Target, a DUF2889 domain-containing protein from Methanosarcinales: MLHINELTEEIAMSNLLEGDCREIISRKIESSVKQCDGLLHTTVSQIDTLHADPPVKYEFSIVGEFDENLVLREIRVTKMEGSRGDICYPAKEALQALVGTQVGTGFNTKMREVYGPSGCMHFPALLEQMATMAFRSRLAEVLRTKGKEAFIQFNQDLFKGKCVGYR

Starting design, a 75-residue minibinder: NKYEKMLEAYAELYKIVKEILDPEDAEELEKEFQKALDLFYNSGEQEKAIDLMSKILQKYTMKVEENIMGGGHHH

Predicted starting complex, target first:
């Protein structure tokens, strides 16, 4: 049991702290690429937490298989929680429209056709991350198989030229 | 030798990046990469040519990533 003086000190300290930070929104993104039988299996997951009382969470995960030419051969949703339901959020059929597209402008154009500018913002972000990871992994694997010197040099140059927070 | 192996690697990257780029950017990449190839074979400055190839491929790798995210004005 707290003593009344200890309790009042805790309340007073809390009330006197200016500039306290409250976490409002957090996002955790995890992605990985595995090479399986000549295909790139790219997994991307995102967890958004709105730190309200009670907290609200949105969890979304996709996996896509890209071939050596970076054409999407298969895609599926592995987790989708916190949406209004399967009908309101990309149905599996909607994601299937991306199958057959190549990473780059064609992939982006098709993605915009499926979701539109006023549509869902969660899956476009995951799809962009998925395509980027597949692209980088294809390049890294080529460099790895051709020797260490190119791999080291190219990765050093890539990180120096990367632009962050754009658009 | 080391630079010839690096050339093989960068030539393979060039093929991948060029195929994914929009046609106008792919044409510019080809022009720039050819100049680096000429430097490699004609001038004997293999290290400088390899450095140039890496920088060229970085520039266009970033362009591909921008296209994935829809950042260009050309569509």

Binder helices 1 and 3 lie against a mostly helical site. Target F135, L139, V142, L143 and F154 form a hydrophobic strip, with polar T105, N108 and E128 toward one end and E149, Q153 and D157 toward the other. All structures and effects on binding here come from computational prediction rather than measurement.

## Mutant 1: M6->Q

Problem: Binder M6, in helix 1, rests against target E149, A150 and Q153. Is predicted binding up, down or flat after M6->Q?

Solution: Down. Q6 hydrogen-bonds to target Q153, but binder K2 loses target E149. The new bond may not repay the cost of burying a polar amide.

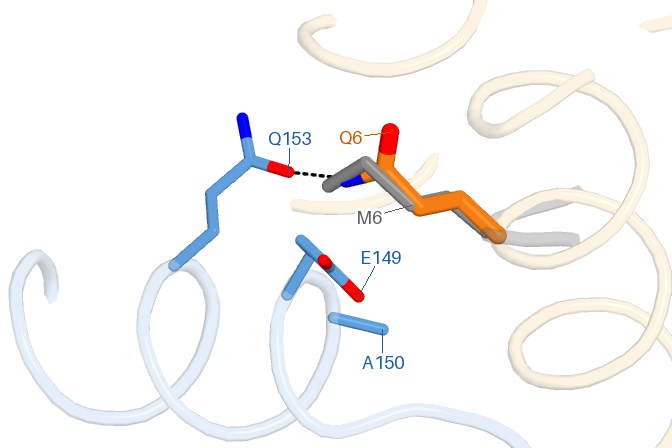
M6->Q beside target E149, A150 and Q153, with the old side chain gray, the new one orange and target residues blue. Here and below, any dashes link polar atoms that lie close in one sampled model; the text goes by what most predictions agree on, which may be fewer bonds.

## Mutant 2: N67->D

Problem: Binder N67, late in helix 3, hydrogen-bonds to target T105. Would you expect N67->D to help the binder engage?

Solution: No, predicted engagement seems unaffected. D67 gives up the bond and touches target G104, suggesting that the bond is dispensable. The starting design stays.

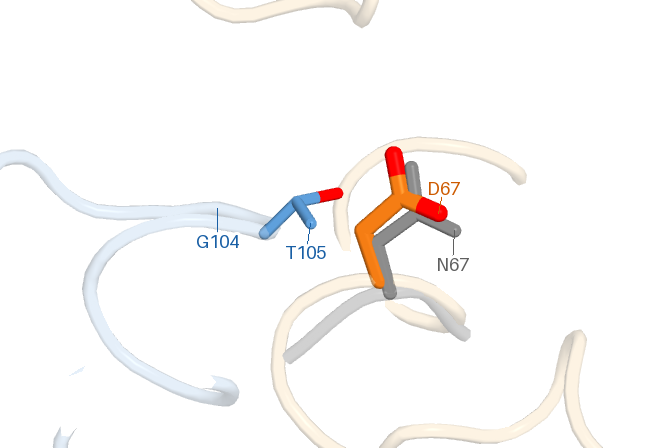
N67->D beside target G104 and T105.

## Mutant 3: L13->V, I68->A

Problem: Binder L13, in helix 1, sits among target L139, V142, L143 and F154. Binder I68, in helix 3, meets target V103, E128 and A131. Do L13->V and I68->A strengthen the predicted hold?

Solution: No, predicted binding gets weaker. V13 keeps only target L143, and A68 makes just glancing contacts. Both smaller side chains probably leave space unfilled, though their effects cannot be separated.

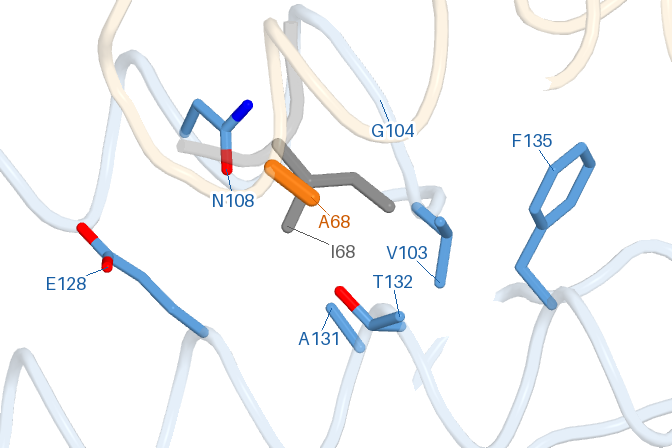
I68->A with target V103, N108, E128 and A131.

## Mutant 4: L13->Q, E65->Q, G70->I

Problem: Binder L13 lies on the hydrophobic strip, E65 in helix 3 forms a salt bridge with target R136, and the binder's tail residue G70 grazes target N108. Is the predicted effect of L13->Q, E65->Q and G70->I enhancing, neutral or detrimental?

Solution: Strongly detrimental. Q13 bonds to the backbone of target L139 but loses target L143 and F154, while Q65 trades the salt bridge for a hydrogen bond. These changes plausibly outweigh I70's new contacts with target M111 and P124.

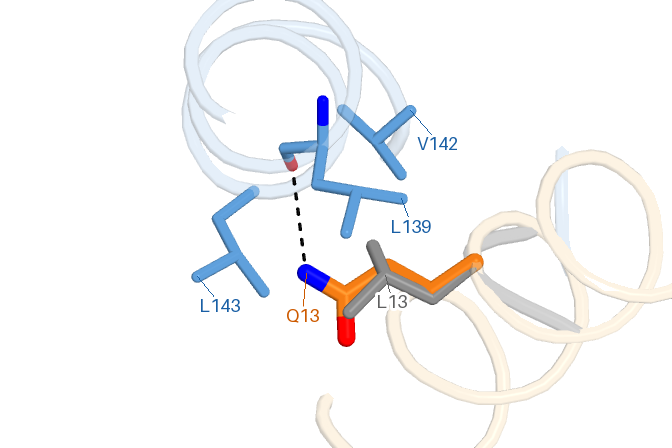
L13->Q near target L139, V142 and L143, with the old binder laid onto the new pose.

## Mutant 5: L13->M, E65->L

Problem: Binder L13 occupies the strip, and E65 touches target T132 and F135 as well as R136. After L13->M and E65->L, is predicted binding worse than in the best design so far?

Solution: Yes, it is predicted to bind worse. Both replacements keep their packing partners, but the salt bridge disappears and binder Y10 loses target F154. The missing charge is a likely contributor.

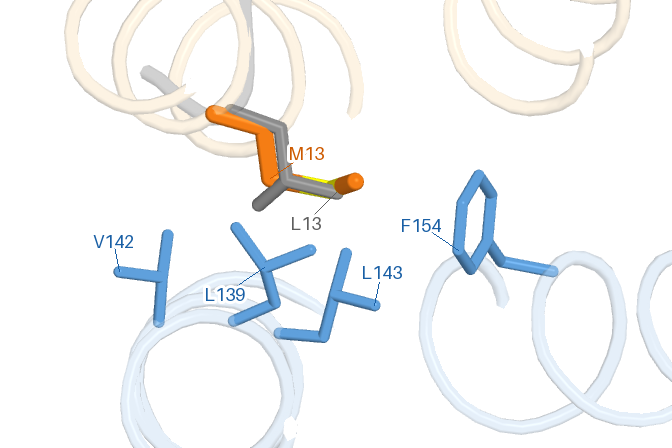
L13->M among target L139, V142, L143 and F154.

## Mutant 6: Q58->N

Problem: Binder Q58, in helix 3, touches target F154 and hydrogen-bonds to its backbone. Would Q58->N disrupt predicted binding?

Solution: No, it enhances predicted binding. N58 keeps both interactions and adds target D157 and L158. An amide shorter by one carbon seems to fit more snugly. This becomes the best design so far.

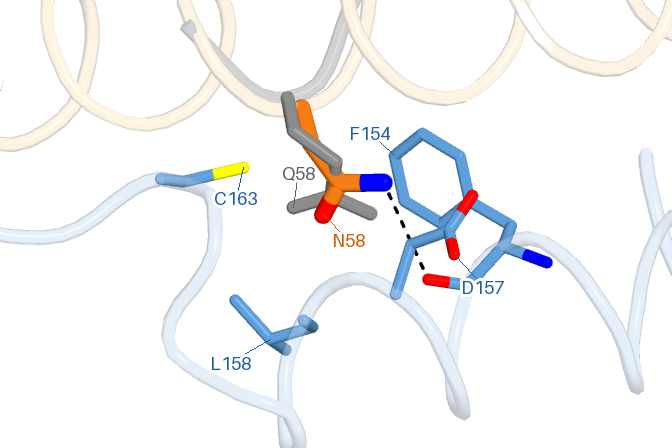
Q58->N with target F154, D157 and L158.

## Mutant 7: S54->N, H73->Y

Problem: Binder S54, in helix 3, touches target Q153 and bonds to target D157. H73, in the binder's tail, has no lasting partner. Is predicted binding up, down or flat after S54->N and H73->Y?

Solution: Down. N54 keeps the same partners and Y73 finds none, so local contacts do not explain the result. Elsewhere, binder Y10 loses a bond to the backbone of target A150, and binder V17 loses target L139.

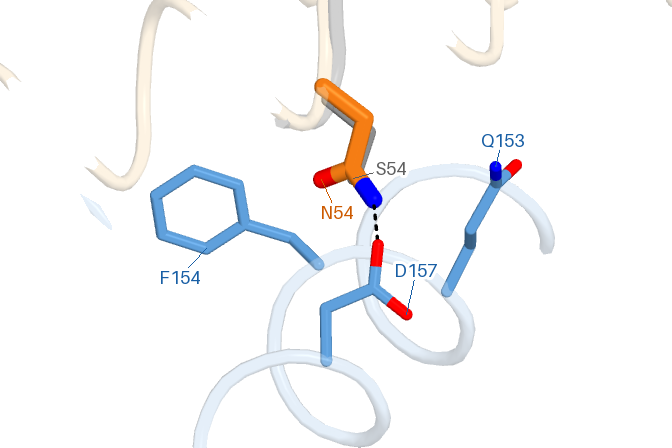
S54->N beside target Q153, F154 and D157.

## Mutant 8: K55->H, E65->P

Problem: In binder helix 3, K55 brushes target D157 and E65 pairs with target R136. Would you expect K55->H and E65->P to help engagement?

Solution: No, they are predicted to hinder it greatly. H55 still brushes target D157, but P65 keeps only target T132. Proline removes the salt bridge and may distort the helix, making it the likelier cause.

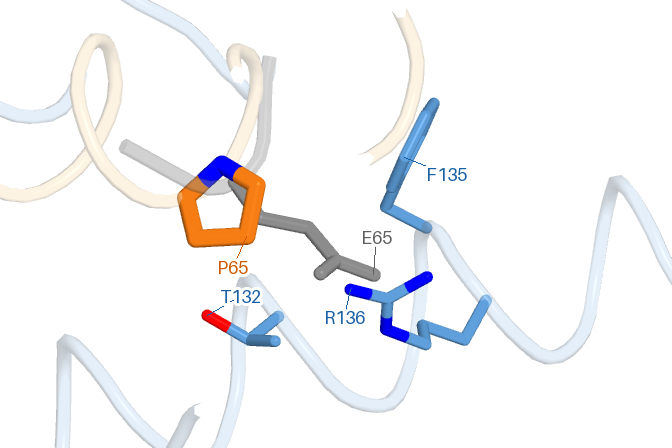
E65->P with target T132, F135 and R136.

## Mutant 9: K59->N

Problem: Binder K59, in helix 3, makes no consistent target contact. Does K59->N strengthen the predicted hold?

Solution: No, predicted binding stays roughly where it is. N59 also lacks a partner, which probably explains the indifference. The mutation is not kept.

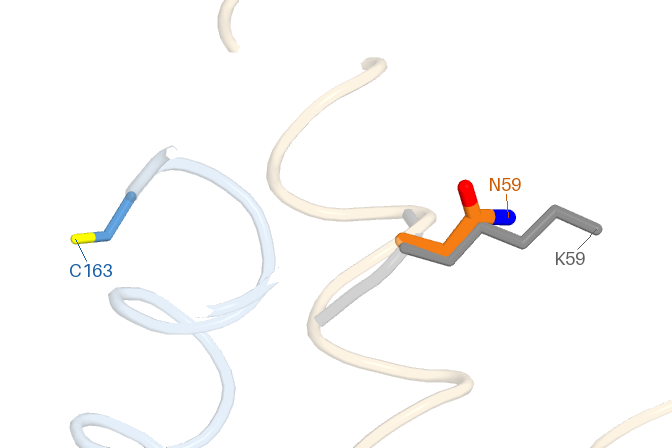
K59->N with target C163.

## Mutant 10: L57->F, N67->F

Problem: In binder helix 3, L57 leans on target F154 and N67 bonds to target T105. How would you classify L57->F with N67->F for predicted affinity: enhancing, neutral or detrimental?

Solution: Strongly detrimental. The binder cannot be placed reliably, so there are no new contacts to interpret. Crowding by the aromatic rings is only a guess.

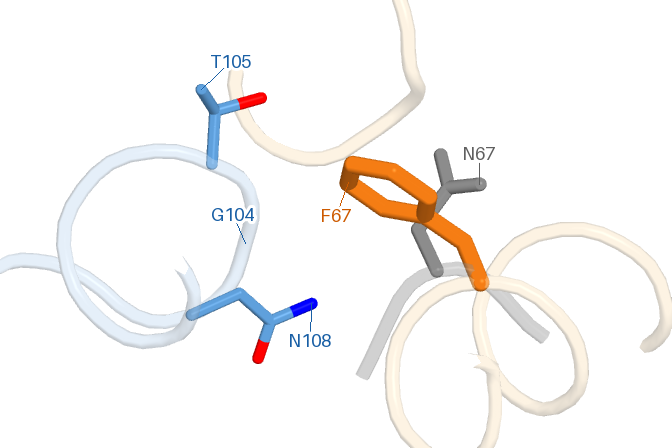
N67->F with target G104, T105 and N108.

## Mutant 11: I20->L, M69->R

Problem: Binder I20, in helix 1, touches target L70 and F135. Binder M69, ending helix 3, skims target N108, R112, E128 and T132. Do I20->L and M69->R give a worse predicted binder than the best design so far?

Solution: No, it is predicted to bind better. L20 adds target Q102, and R69 settles against target E128. Leucine's shape or arginine's charge near an acid could help, though no salt bridge appears. Both mutations carry forward.

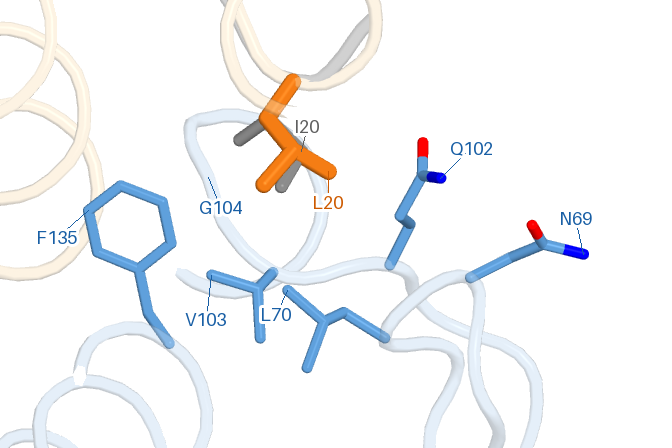
I20->L among target L70, Q102 and F135.

## Mutant 12: Y10->I, D22->L, G70->Q

Problem: Binder Y10, in helix 1, contacts target L143, A150 and F154, bonding to target Q153 and the A150 backbone. In the binder's loops, D22 bonds to target T105 and G70 grazes target N108 and R112. Would Y10->I, D22->L and G70->Q disrupt predicted binding?

Solution: Yes, severely. I10 has no lasting contact, L22 touches target T105 without bonding, and Q70 remains peripheral. Binder D51 and S54 also lose their hydrogen bonds to the target. Losing tyrosine's reach and hydroxyl probably matters, but is not tested alone.

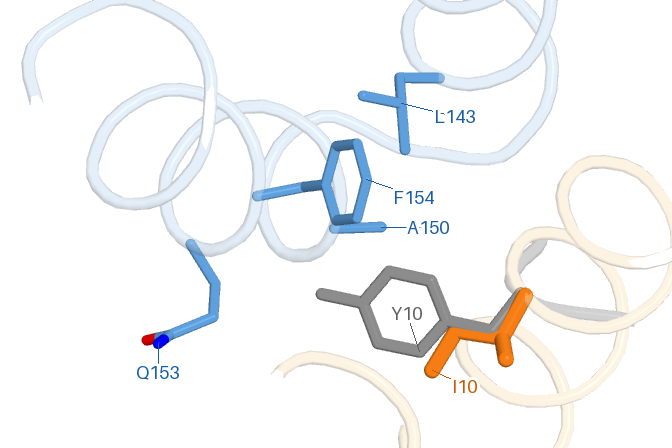
Y10->I with target L143, A150, Q153 and F154.

## Mutant 13: Y10->S, L57->I, T61->L

Problem: Binder Y10 and L57 both touch target F154, while T61 in helix 3 meets target F135 and L139. Is predicted binding up, down or flat after Y10->S, L57->I and T61->L?

Solution: Down. S10 hardly reaches target F154, and binder I57 and N58 lose it. L61 adds target L158, apparently too little to make up for the looser fit around that ring.

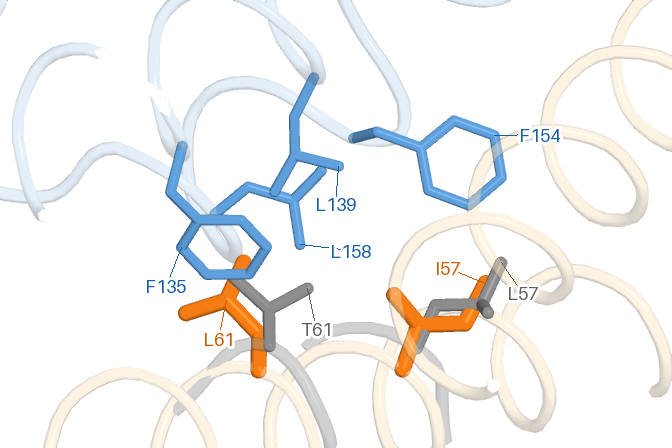
T61->L and L57->I with target F135, L139, F154 and L158.

## Mutant 14: L20->K, N58->Q, N67->S

Problem: Binder L20 touches target L70, Q102 and F135; binder N58 meets target F154, D157 and L158; binder N67 meets target G104 and T105. Would you expect L20->K, N58->Q and N67->S to help engagement?

Solution: No, they are expected to hinder it. K20 gains hydrogen bonds with target N69 and T105, but binder D22 loses its own to T105. Q58 touches only target F154, and S67 makes faint contacts. Reversing mutant 6 probably accounts for part of the decline.

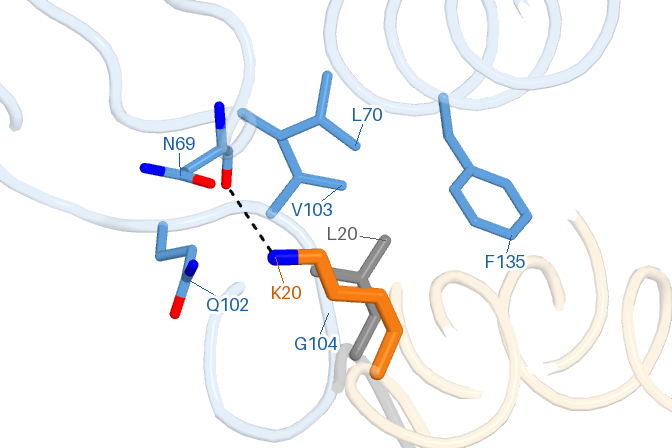
L20->K among target N69, L70, G104 and F135.

## Mutant 15: A9->R

Problem: Binder A9, in helix 1, sits against target K146. Does A9->R strengthen the predicted hold?

Solution: No, predicted binding gets much weaker. R9 bonds to the backbone of target V142 and K146, yet binder Y10 loses target Q153 and F154, and binder T61 loses target L139. A long, positive side chain beside a lysine may push the helices out of their seat.

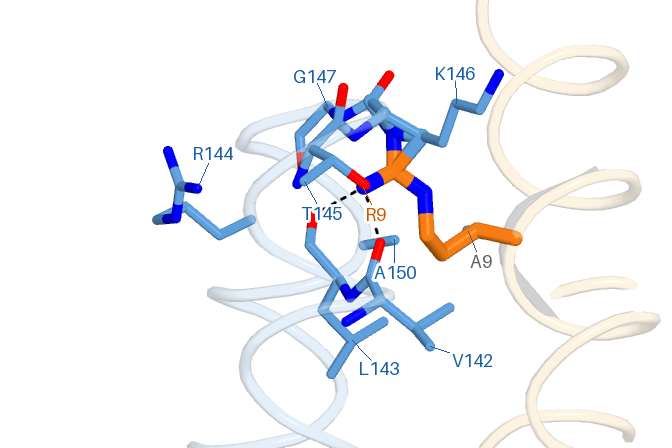
A9->R beside target V142, L143 and K146.

## Mutant 16: V17->I, N67->D, G71->E

Problem: Binder V17, in helix 1, touches target L139. Binder N67 meets target G104 and T105, while G71 in the binder's tail has no regular partner. Are V17->I, N67->D and G71->E enhancing, neutral or detrimental for predicted affinity?

Solution: Enhancing. I17 reaches target F135 as well as L139, D67 keeps target G104, and E71 stays unpaired. Since N67->D is neutral in mutant 2, isoleucine's extra carbon is a plausible explanation, though unproven. All three carry forward.

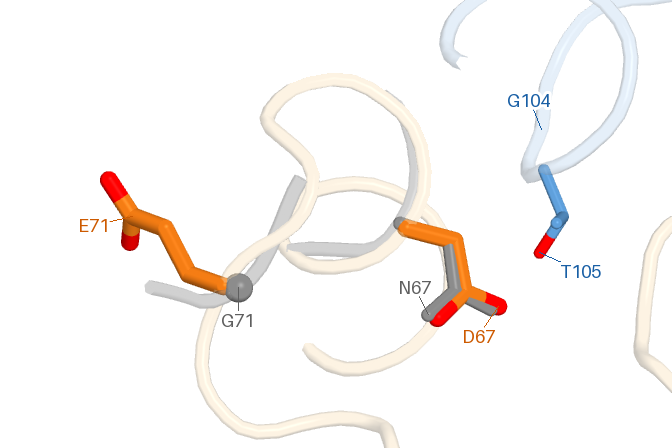
N67->D and G71->E with target G104 and T105.

## Mutant 17: V64->L, D67->L

Problem: In binder helix 3, V64 touches target F135 and D67 touches target G104. After V64->L and D67->L, is predicted binding worse than in the best design so far?

Solution: Yes, far worse. L64 keeps target F135 and L67 adds target T105 and N108. However, binder I17, T61 and E65 lose target F135, L139 and T132, respectively. The added bulk may displace neighbouring side chains.

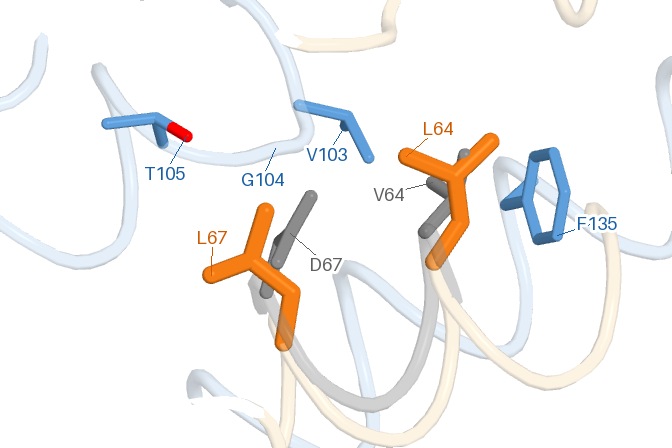
D67->L and V64->L with target V103, G104, T105 and F135.

## The design and its target

The overall best is mutant 16: NKYEKMLEAYAELYKIIKELLDPEDAEELEKEFQKALDLFYNSGEQEKAIDLMSKILNKYTMKVEEDIRGEGHHH

It carries V17->I, I20->L, Q58->N, N67->D, M69->R and G71->E. Its interface is modelled with confidence, and its predicted binding is far better than the starting design's.

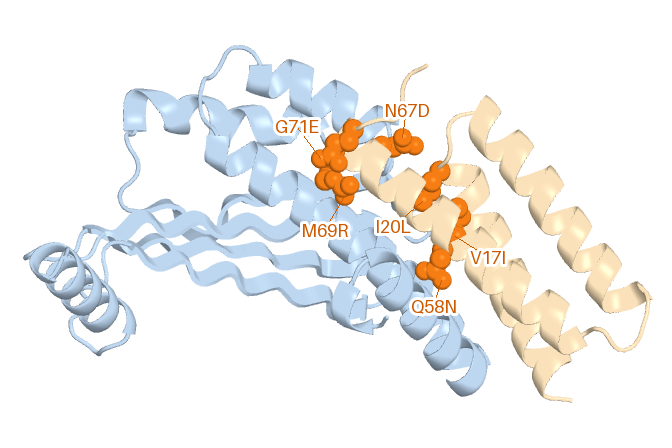
The whole final complex, with the target pale blue, the binder pale orange and side chains that differ from the start as orange spheres.

The predictions favor closely fitted coverage of the target's hydrophobic strip. Binder helix 1 supplies a small A9, an aromatic, hydrogen-bonding Y10, and aliphatic L13, I16, I17 and L20. Helix 3 adds moderately sized L57, T61 and V64, with I68 reaching target V103 and A131.

Around that core, they favor a short amide at binder 58 for the backbone of target F154, an acid at 65 for target R136, and hydrogen-bonding side chains at 22, 51 and 54. Binder R69 appears to suit target E128, although only Q58->N is shown to help alone.

The predictions argue against shrinking binder 10, 13 or 68, making 6 or 13 polar, removing the acid at 65, placing arginine at 9, and adding hydrophobic bulk at 57, 64 or 67. Most of these warnings come from combined mutations. Across this site, new contacts tend not to improve predicted binding when they come at the cost of existing packing around target F135, L139 and F154.